The target was cell division protein FtsI, a peptidoglycan synthetase from Streptococcaceae.

Target sequence: MVQLALNMLGTPYTPNMALSSDNLDTAMEKLRSVFAEYGLGASTGIDLPNESTGYIPKDFTVSNYITNAFGQFDNYTPLQLAQYAATVANNGKRVAPHLVEGIYGNNEQGGLGDLIEKKETKELNQVNISAENMALLKQGFYQVVNGGSGFTTGRTIAQGATVSISAKTGTAETYVNGGASAINTNVVSYAPSDSPKIAVAVVFPHNTDLSSTVSHSITRDIINLYNQQHPMN

Starting nanobody, numbered sequentially along the chain: QVQLVESGGGLVQAGGSLRLSCAASRSISGFNILGWYRQAPGKQRELVADILPHGLSSYADSVKGRFTIARDNAKNTAYLQMNSLKPEDTAVYYCNAQDYGYEPLDLWGQGTQVTVSS

Predicted structure:
Amino acid sequence: MVQLALNMLGTPYTPNMALSSDNLDTAMEKLRSVFAEYGLGASTGIDLPNESTGYIPKDFTVSNYITNAFGQFDNYTPLQLAQYAATVANNGKRVAPHLVEGIYGNNEQGGLGDLIEKKETKELNQVNISAENMALLKQGFYQVVNGGSGFTTGRTIAQGATVSISAKTGTAETYVNGGASAINTNVVSYAPSDSPKIAVAVVFPHNTDLSSTVSHSITRDIINLYNQQHPMN
Amino acid sequence: QVQLVESGGGLVQAGGSLRLSCAASRSISGFNILGWYRQAPGKQRELVADILPHGLSSYADSVKGRFTIARDNAKNTAYLQMNSLKPEDTAVYYCNAQDYGYEPLDLWGQGTQVTVSS
């Protein structure tokens, strides 16, 4: 990610290098446009009013741009993160979430009458990514949970999982009110890894237990409960 | 509470050097970006230099080659070495620490005056 972000600035990477601000606005616009194809920083298209699209600062430095490549500058909603996971699971096909299944007329007693309109899934866009690169991305999600020691930041998710889970995990050090140390953790996931049926995002901000893996356990437990109620195996 | 305290400012002749220090009251390992900004009278505050945890740094064009930023996480301190100072470097210099996690945090010191005489 650092090398790709520096390439967008037109600057070769060297350890401890001084960063350049040349082309910064163009590079950030390009980075954000890629994220928006996955719904990050954009409306999810949910059928509710007044959706927040996250915190996407208009003023930024070169260092803010570099940290955004690690997901440590722009802030997204849990729904945007879930749509991101679903978009990856669906091979780049981004769909709008909806809560309404159908619209019905009234009967004379005030209950549900005849079906007027069944709400169908709407495709918003297809991510511009090659099949080879999508496979690498999905392999990365798989290896976060199920890989060898160097890539298995999400090993807790796999412990006791009843179906294969693919995920991207994040832990960032932060501070809470009064300056006490904390961590922000998140997990974006989908399952089963090979034929996904569910996507889950978990955000656990400002946890003062600096070694906590609670967001990993929540992710696994939600997927296990769903698999128990709606078998996916 | 995390507090940032600047030191090392003062009066210096053109061509001289100063080293600014920013001591944090707690660990700085949780901040993504440590940096120095400056504000001259009648001007907006501008970024001078900042540094990421891995040692990547950025500089305003007006200070490249003259200023060097460093961070020492073990001592909870950020440094700005200012060489070949010019009168246009005269400003109040502020230490800044940023964490743009789930709830953004952006901390500032009270500032230290740097005056460069001709």
């Amino acid at each position: 990610m650092v090398q790709l972000a520096l390439n967008m600035l037109g600057t070769p990477y060297t350890p401890n290098m001084a960063l350049s601000s040349d082309n910064l606005d163009t590079a950030m616009e390009k980075l954000r446009s890629v994220f928006a194809e996955y719904g990050l920083g954009a409306s999810t298209g949910i059928d509710l009013p007044n959706e927040s699209t996250g915190y996407i600062p208009k003023d930024f430095t070169v260092s803010n741009y570099i940290t955004n490549a690690f997901g440590q500058f722009d802030n997204y909603t849990p729904l945007q993160l879930a749509q991101y996971a679903a978009t990856v699971a669906n091979n780049g096909k981004r769909v709008a979430p909806h809560l309404v299944e159908g619209i019905y007329g009234n009967n004379e007693q005030g209950g549900l009458g005849d079906l007027i309109e069944k709400k169908e899934t709407k495709e918003l866009n297809q991510v511009n990514i090659s099949a080879e690169n999508m496979a690498l991305l999905k392999q990365g999600f798989y290896q976060v949970v199920n890989g060898g020691s160097g890539f298995t930041t999400g090993r807790t998710i796999a412990q006791g999982a009843t179906v294969s889970i693919s995920a991207k995990t994040g832990t960032a050090e932060t501070y809470v009110n009064g300056g006490a140390s904390a961590i922000n953790t998140n997990v974006v996931s989908y399952a089963p890894s090979d034929s996904p049926k569910i996507a889950v995002a978990v955000v656990f901000p400002h946890n003062t237990d600096l070694s906590s893996t609670v967001s990993h356990s929540i992710t696994r437990d939600i997927i296990n409960l769903y698999n128990q109620q709606h078998p996916m195996n | 509470q995390v507090q940032l305290v600047e030191s090392g400012g003062g009066l210096v002749q053109a061509g001289g050097s100063l080293r600014l220090s920013c001591a944090a009251s707690r660990s700085i390992s949780g901040f993504n970006i440590l940096g120095w900004y400056r504000q001259a009278p009648g001007k907006q505050r501008e970024l001078v230099a900042d540094i990421l945890p891995h040692g990547l740094s950025s500089y305003a064009d007006s200070v490249k080659g003259r200023f060097t930023i460093a961070r020492d996480n073990a001592k909870n301190t950020a440094y700005l070495q200012m060489n070949s100072l010019k009168p246009e470097d005269t400003a109040v210099y502020y230490c800044n620490a940023q964490d743009y996690g789930y709830e953004p945090l952006d901390l500032w010191g009270q500032g230290t005056q740097v005056t460069v005489s001709s």

All structures and binding effects described here came from computation, not experiment.

The first step was Y100N, in the nanobody's CDR3, and predicted binding held steady. The tyrosine had rested against target Y55 and F73; the asparagine instead hydrogen-bonded to the backbone of target G71 and touched Q72, while binder E103 lost target H206. The polar contact may have offset the lost packing. The starting design remained the template.

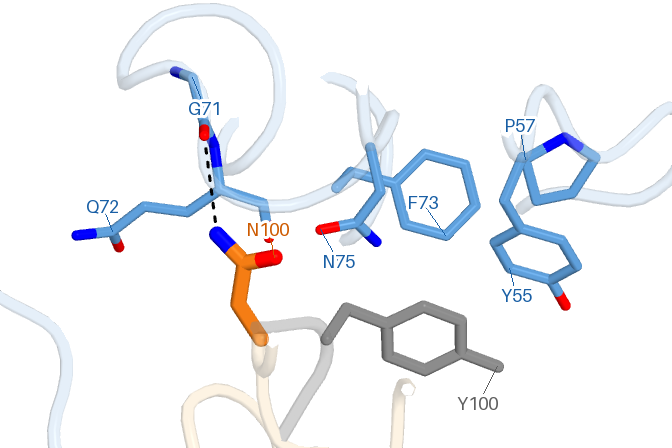
Y100N, with the old side chain gray, the new one orange, and target residues including Y55, G71, Q72 and F73 blue. Only one of the repeated predictions is pictured each time, with dashes for its possible hydrogen bonds; the discussion ignores those that don't recur across predictions.

The predicted effect of D99Q/Y102D was weaker binding. In CDR3, D99 had hydrogen-bonded to target T174, and Y102 had lain against target V203 and P205. A carboxylate would seem a poor match for that nonpolar patch, but the variant could not be placed reliably, and neither substitution could be singled out.

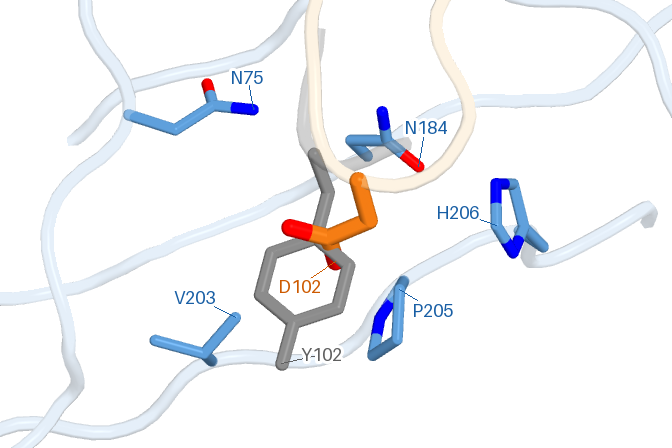
Y102D beside target V203, P205 and H206.

With D99R tried alone, modelled binding dropped. A long, positive side chain replaced the short acid that had bonded to target T174. It may have fitted poorly, though the complex was too uncertain to show where it went.

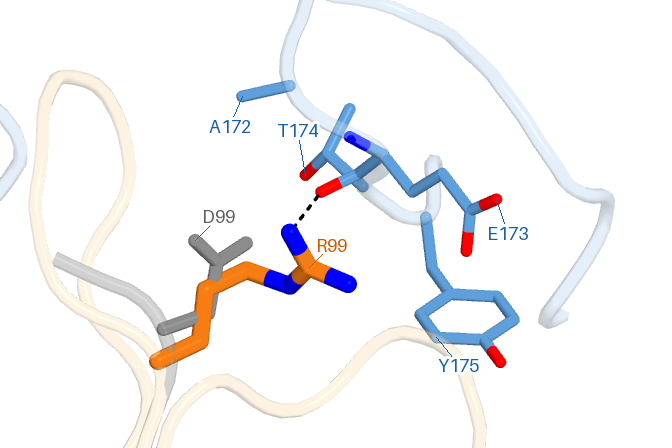
D99R near target E173, T174 and Y175.

With S58K/L105I, predicted binding weakened sharply. S58 in CDR2 had touched target L19, and L105 in CDR3 had leaned on target Y175. Added bulk and charge at one site or altered branching at the other could have interfered, but no dependable pose emerged to distinguish them.

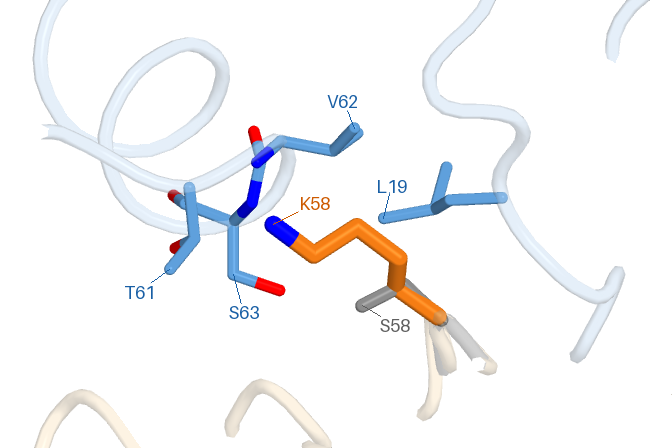
S58K, laid onto the earlier design's pose, near target L19, T61 and S63.

The expected effect of D50N/L105Q was much weaker binding. The pair removed the charge from the CDR2 partner of target S63 and put a polar amide in place of the leucine against target Y175. Again the binding geometry was unresolved, and either change could have been responsible.

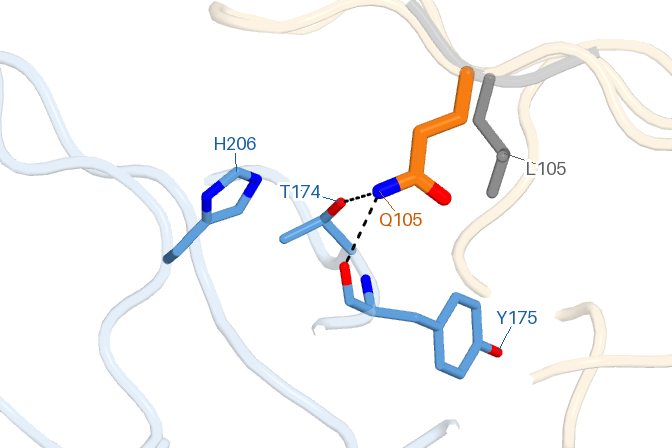
L105Q with target T174, Y175 and H206.

Next came R26V in CDR1, and computed binding rose substantially. The arginine had packed only against target G179; the valine kept that contact and added Y175. A compact hydrophobic group probably suited the aromatic ring better than a flexible, charged one. This variant became the template.

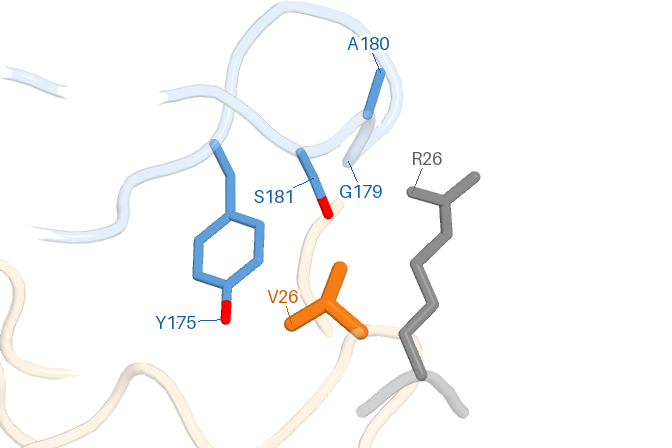
R26V beside target Y175 and G179.

With Q98R/Y100S, predicted binding fell steeply. Binder Q98 had hydrogen-bonded to target N64, which the arginine only grazed. The serine touched target Q72 but gave up the tyrosine's packing against Y55 and F73 and its backbone bond to N75. Binder Y102 and E103 also lost contacts, and gains elsewhere apparently could not make up for the disruption along CDR3.

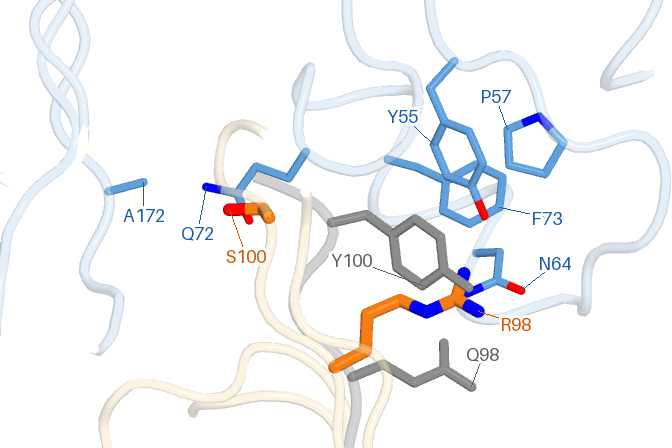
Q98R/Y100S among target Y55, N64, Q72 and F73.

The computed result of E103K was weaker binding. In this template the CDR3 glutamate hydrogen-bonded to target T174 and H206, whereas the lysine merely brushed N75 and H206. Lysine cannot accept hydrogen bonds as a carboxylate does, which plausibly explained the cost despite new bonds from binder G30 and D99.

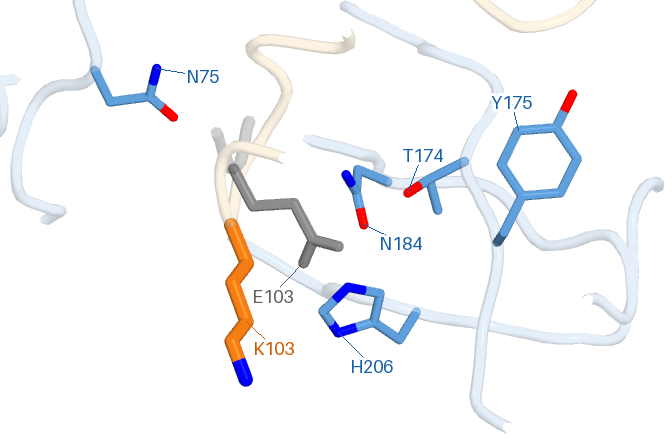
E103K near target N75, T174 and H206.

The next step tried D99V/D106N in CDR3, and modelled binding rose. D99 had by now only skimmed target E173, but the valine settled against T174 and Y175. Binder position 106 made no lasting contact either way. Binder G30 gained a backbone bond to target Y175, and Y100 gained bonds to target N64 and T67, while binder N32, I33 and L52 lost contacts. Replacing an acid near target E173 with nonpolar packing was a plausible cause, although the valine was not tested alone. Both substitutions entered the template.

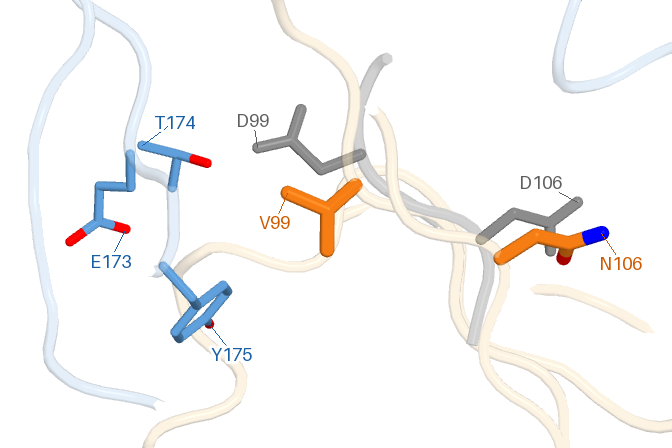
D99V/D106N with target E173, T174 and Y175.

With the reversion V26R, predicted binding weakened greatly. The arginine made only glancing contact with target G178, G179 and A180. Target Y175 lost its contacts with binder positions 26, 30 and 31, and binder V99 came away from target T174. This suggested that V26 helped seat the surrounding loop, and the valine stayed.

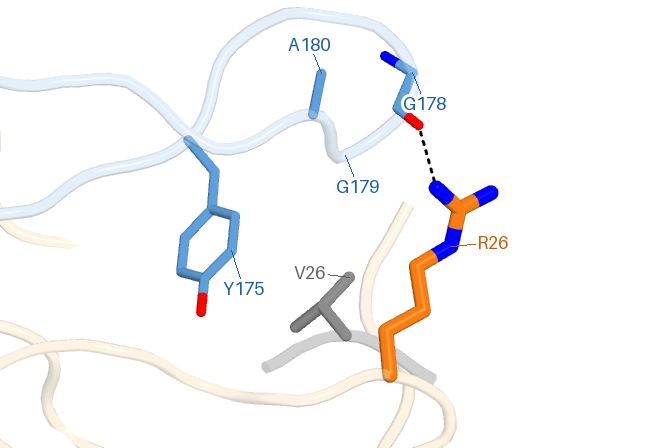
V26R beside target Y175, G178, G179 and A180.

G30R/S57G was expected to weaken binding. In CDR1, the arginine formed a salt bridge with target E173 and packed against E173 and Y175, but the glycine's backbone bonds to both disappeared, as did the bond from binder S29 to E173. In CDR2, position 57 lost a faint contact with target M17. Glycine may have allowed a backbone approach worth more than the salt bridge, though the two substitutions were not separated.

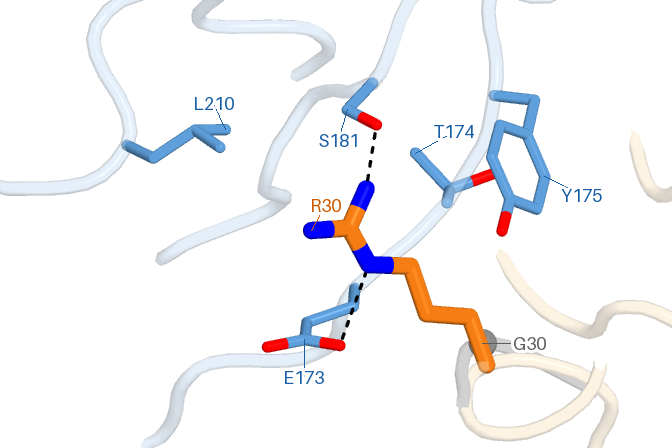
G30R near target E173 and Y175.

When P53N/E103K was tried, computed binding rose. Position 53 in CDR2 had no persistent target contact before or after, and K103 lay against target H206 as the glutamate had. Binder L52 regained target S63, and Y102 gained target H206 while losing V203. Here E103 already lacked its earlier hydrogen bonds, so replacing it may have cost less than before. The contacts did not clearly explain the gain or assign it to either substitution. Both were carried forward.

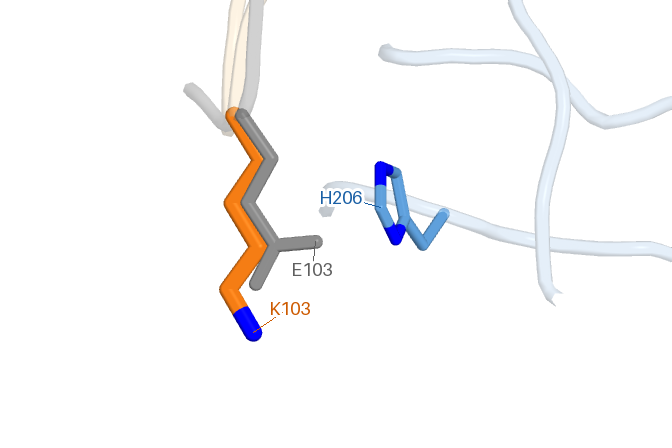
E103K beside target H206.

With S58N, predicted binding was essentially unchanged. Serine and asparagine both hydrogen-bonded to target S63, so either small polar group seemed adequate. New packing of binder L52 and L56 against target I66 brought no evident benefit, and the template kept its serine.

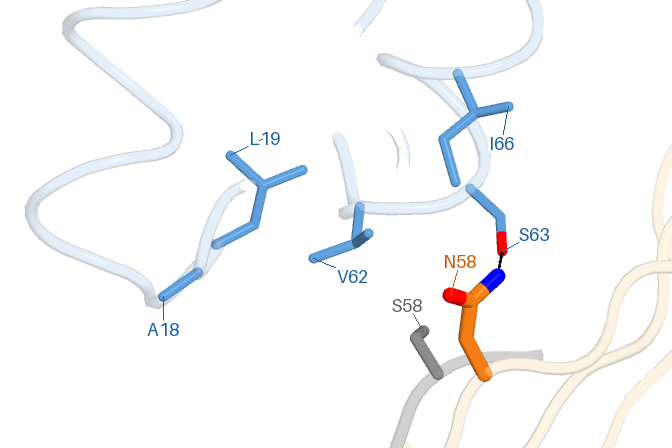
S58N near target L19, S63 and I66.

The predicted effect of F31L in CDR1 was weaker binding. The phenylalanine had packed against target Y175, which the leucine scarcely reached. Hydrophobicity alone seemed insufficient without the ring's reach and flat surface.

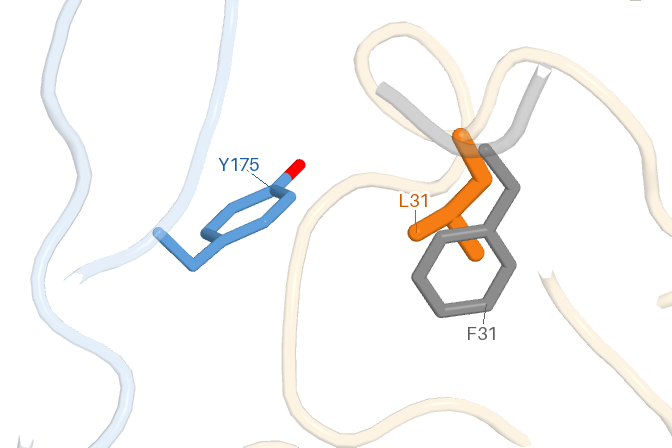
F31L beside target Y175.

On trying D50E in CDR2, modelled binding dropped. The glutamate kept the hydrogen bond to target S63, added one to T61 and packed against both, so the contacts did not explain the loss. The longer side chain may have been strained or costlier to immobilize.

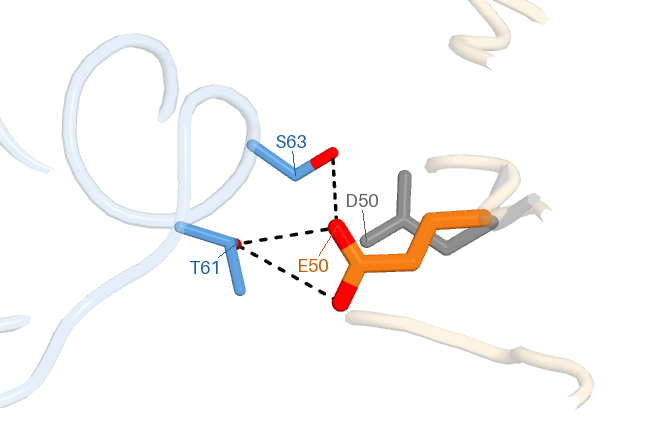
D50E with target T61 and S63.

The best design carried R26V/P53N/D99V/E103K/D106N. It was predicted to bind far better than the starting nanobody, with a confidently modelled interface.

Final sequence: QVQLVESGGGLVQAGGSLRLSCAASVSISGFNILGWYRQAPGKQRELVADILNHGLSSYADSVKGRFTIARDNAKNTAYLQMNSLKPEDTAVYYCNAQVYGYKPLNLWGQGTQVTVSS

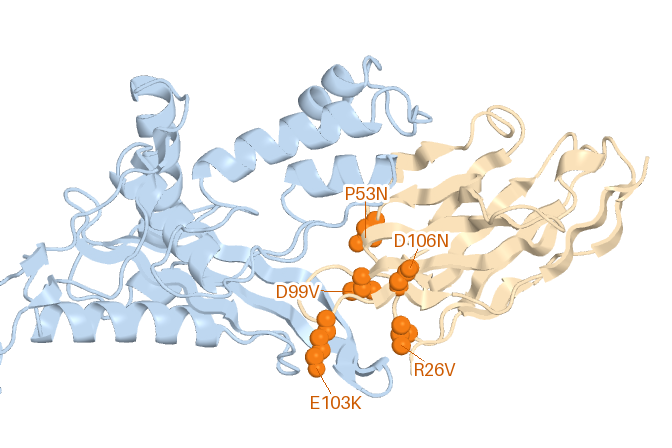
The whole final complex, with the target pale blue, the binder pale orange and side chains that differ from the start as orange spheres.

Above all, the predictions favored nonpolar packing around target Y175, supplied by binder V2, V26, F31, V99 and L105. The clearest evidence was for valine at 26 and an aromatic ring at 31. They also favored keeping CDR1 close to the target, with the S27 and G30 backbones bonded to target Y175 and S29 to target E173.

At the target's helix, the preferred partners were hydrogen-bonding groups: a short aspartate at 50 and serine or asparagine at 58 for target S63, and glutamine at 98 for target N64. Binder Y100 bonded to target N64 and T67 and packed against F73, although asparagine was tolerated there in the starting design. Binder Y102 and K103 covered the target's P205 and H206 loop, with the value of that lysine depending on the accompanying sequence.

The predictions argued against arginine at 26 or 99, leucine at 31 and a longer acid at 50. Less certainly, since the substitutions came in pairs, they disfavored arginine at 30 or 98 and replacing Y102 or L105.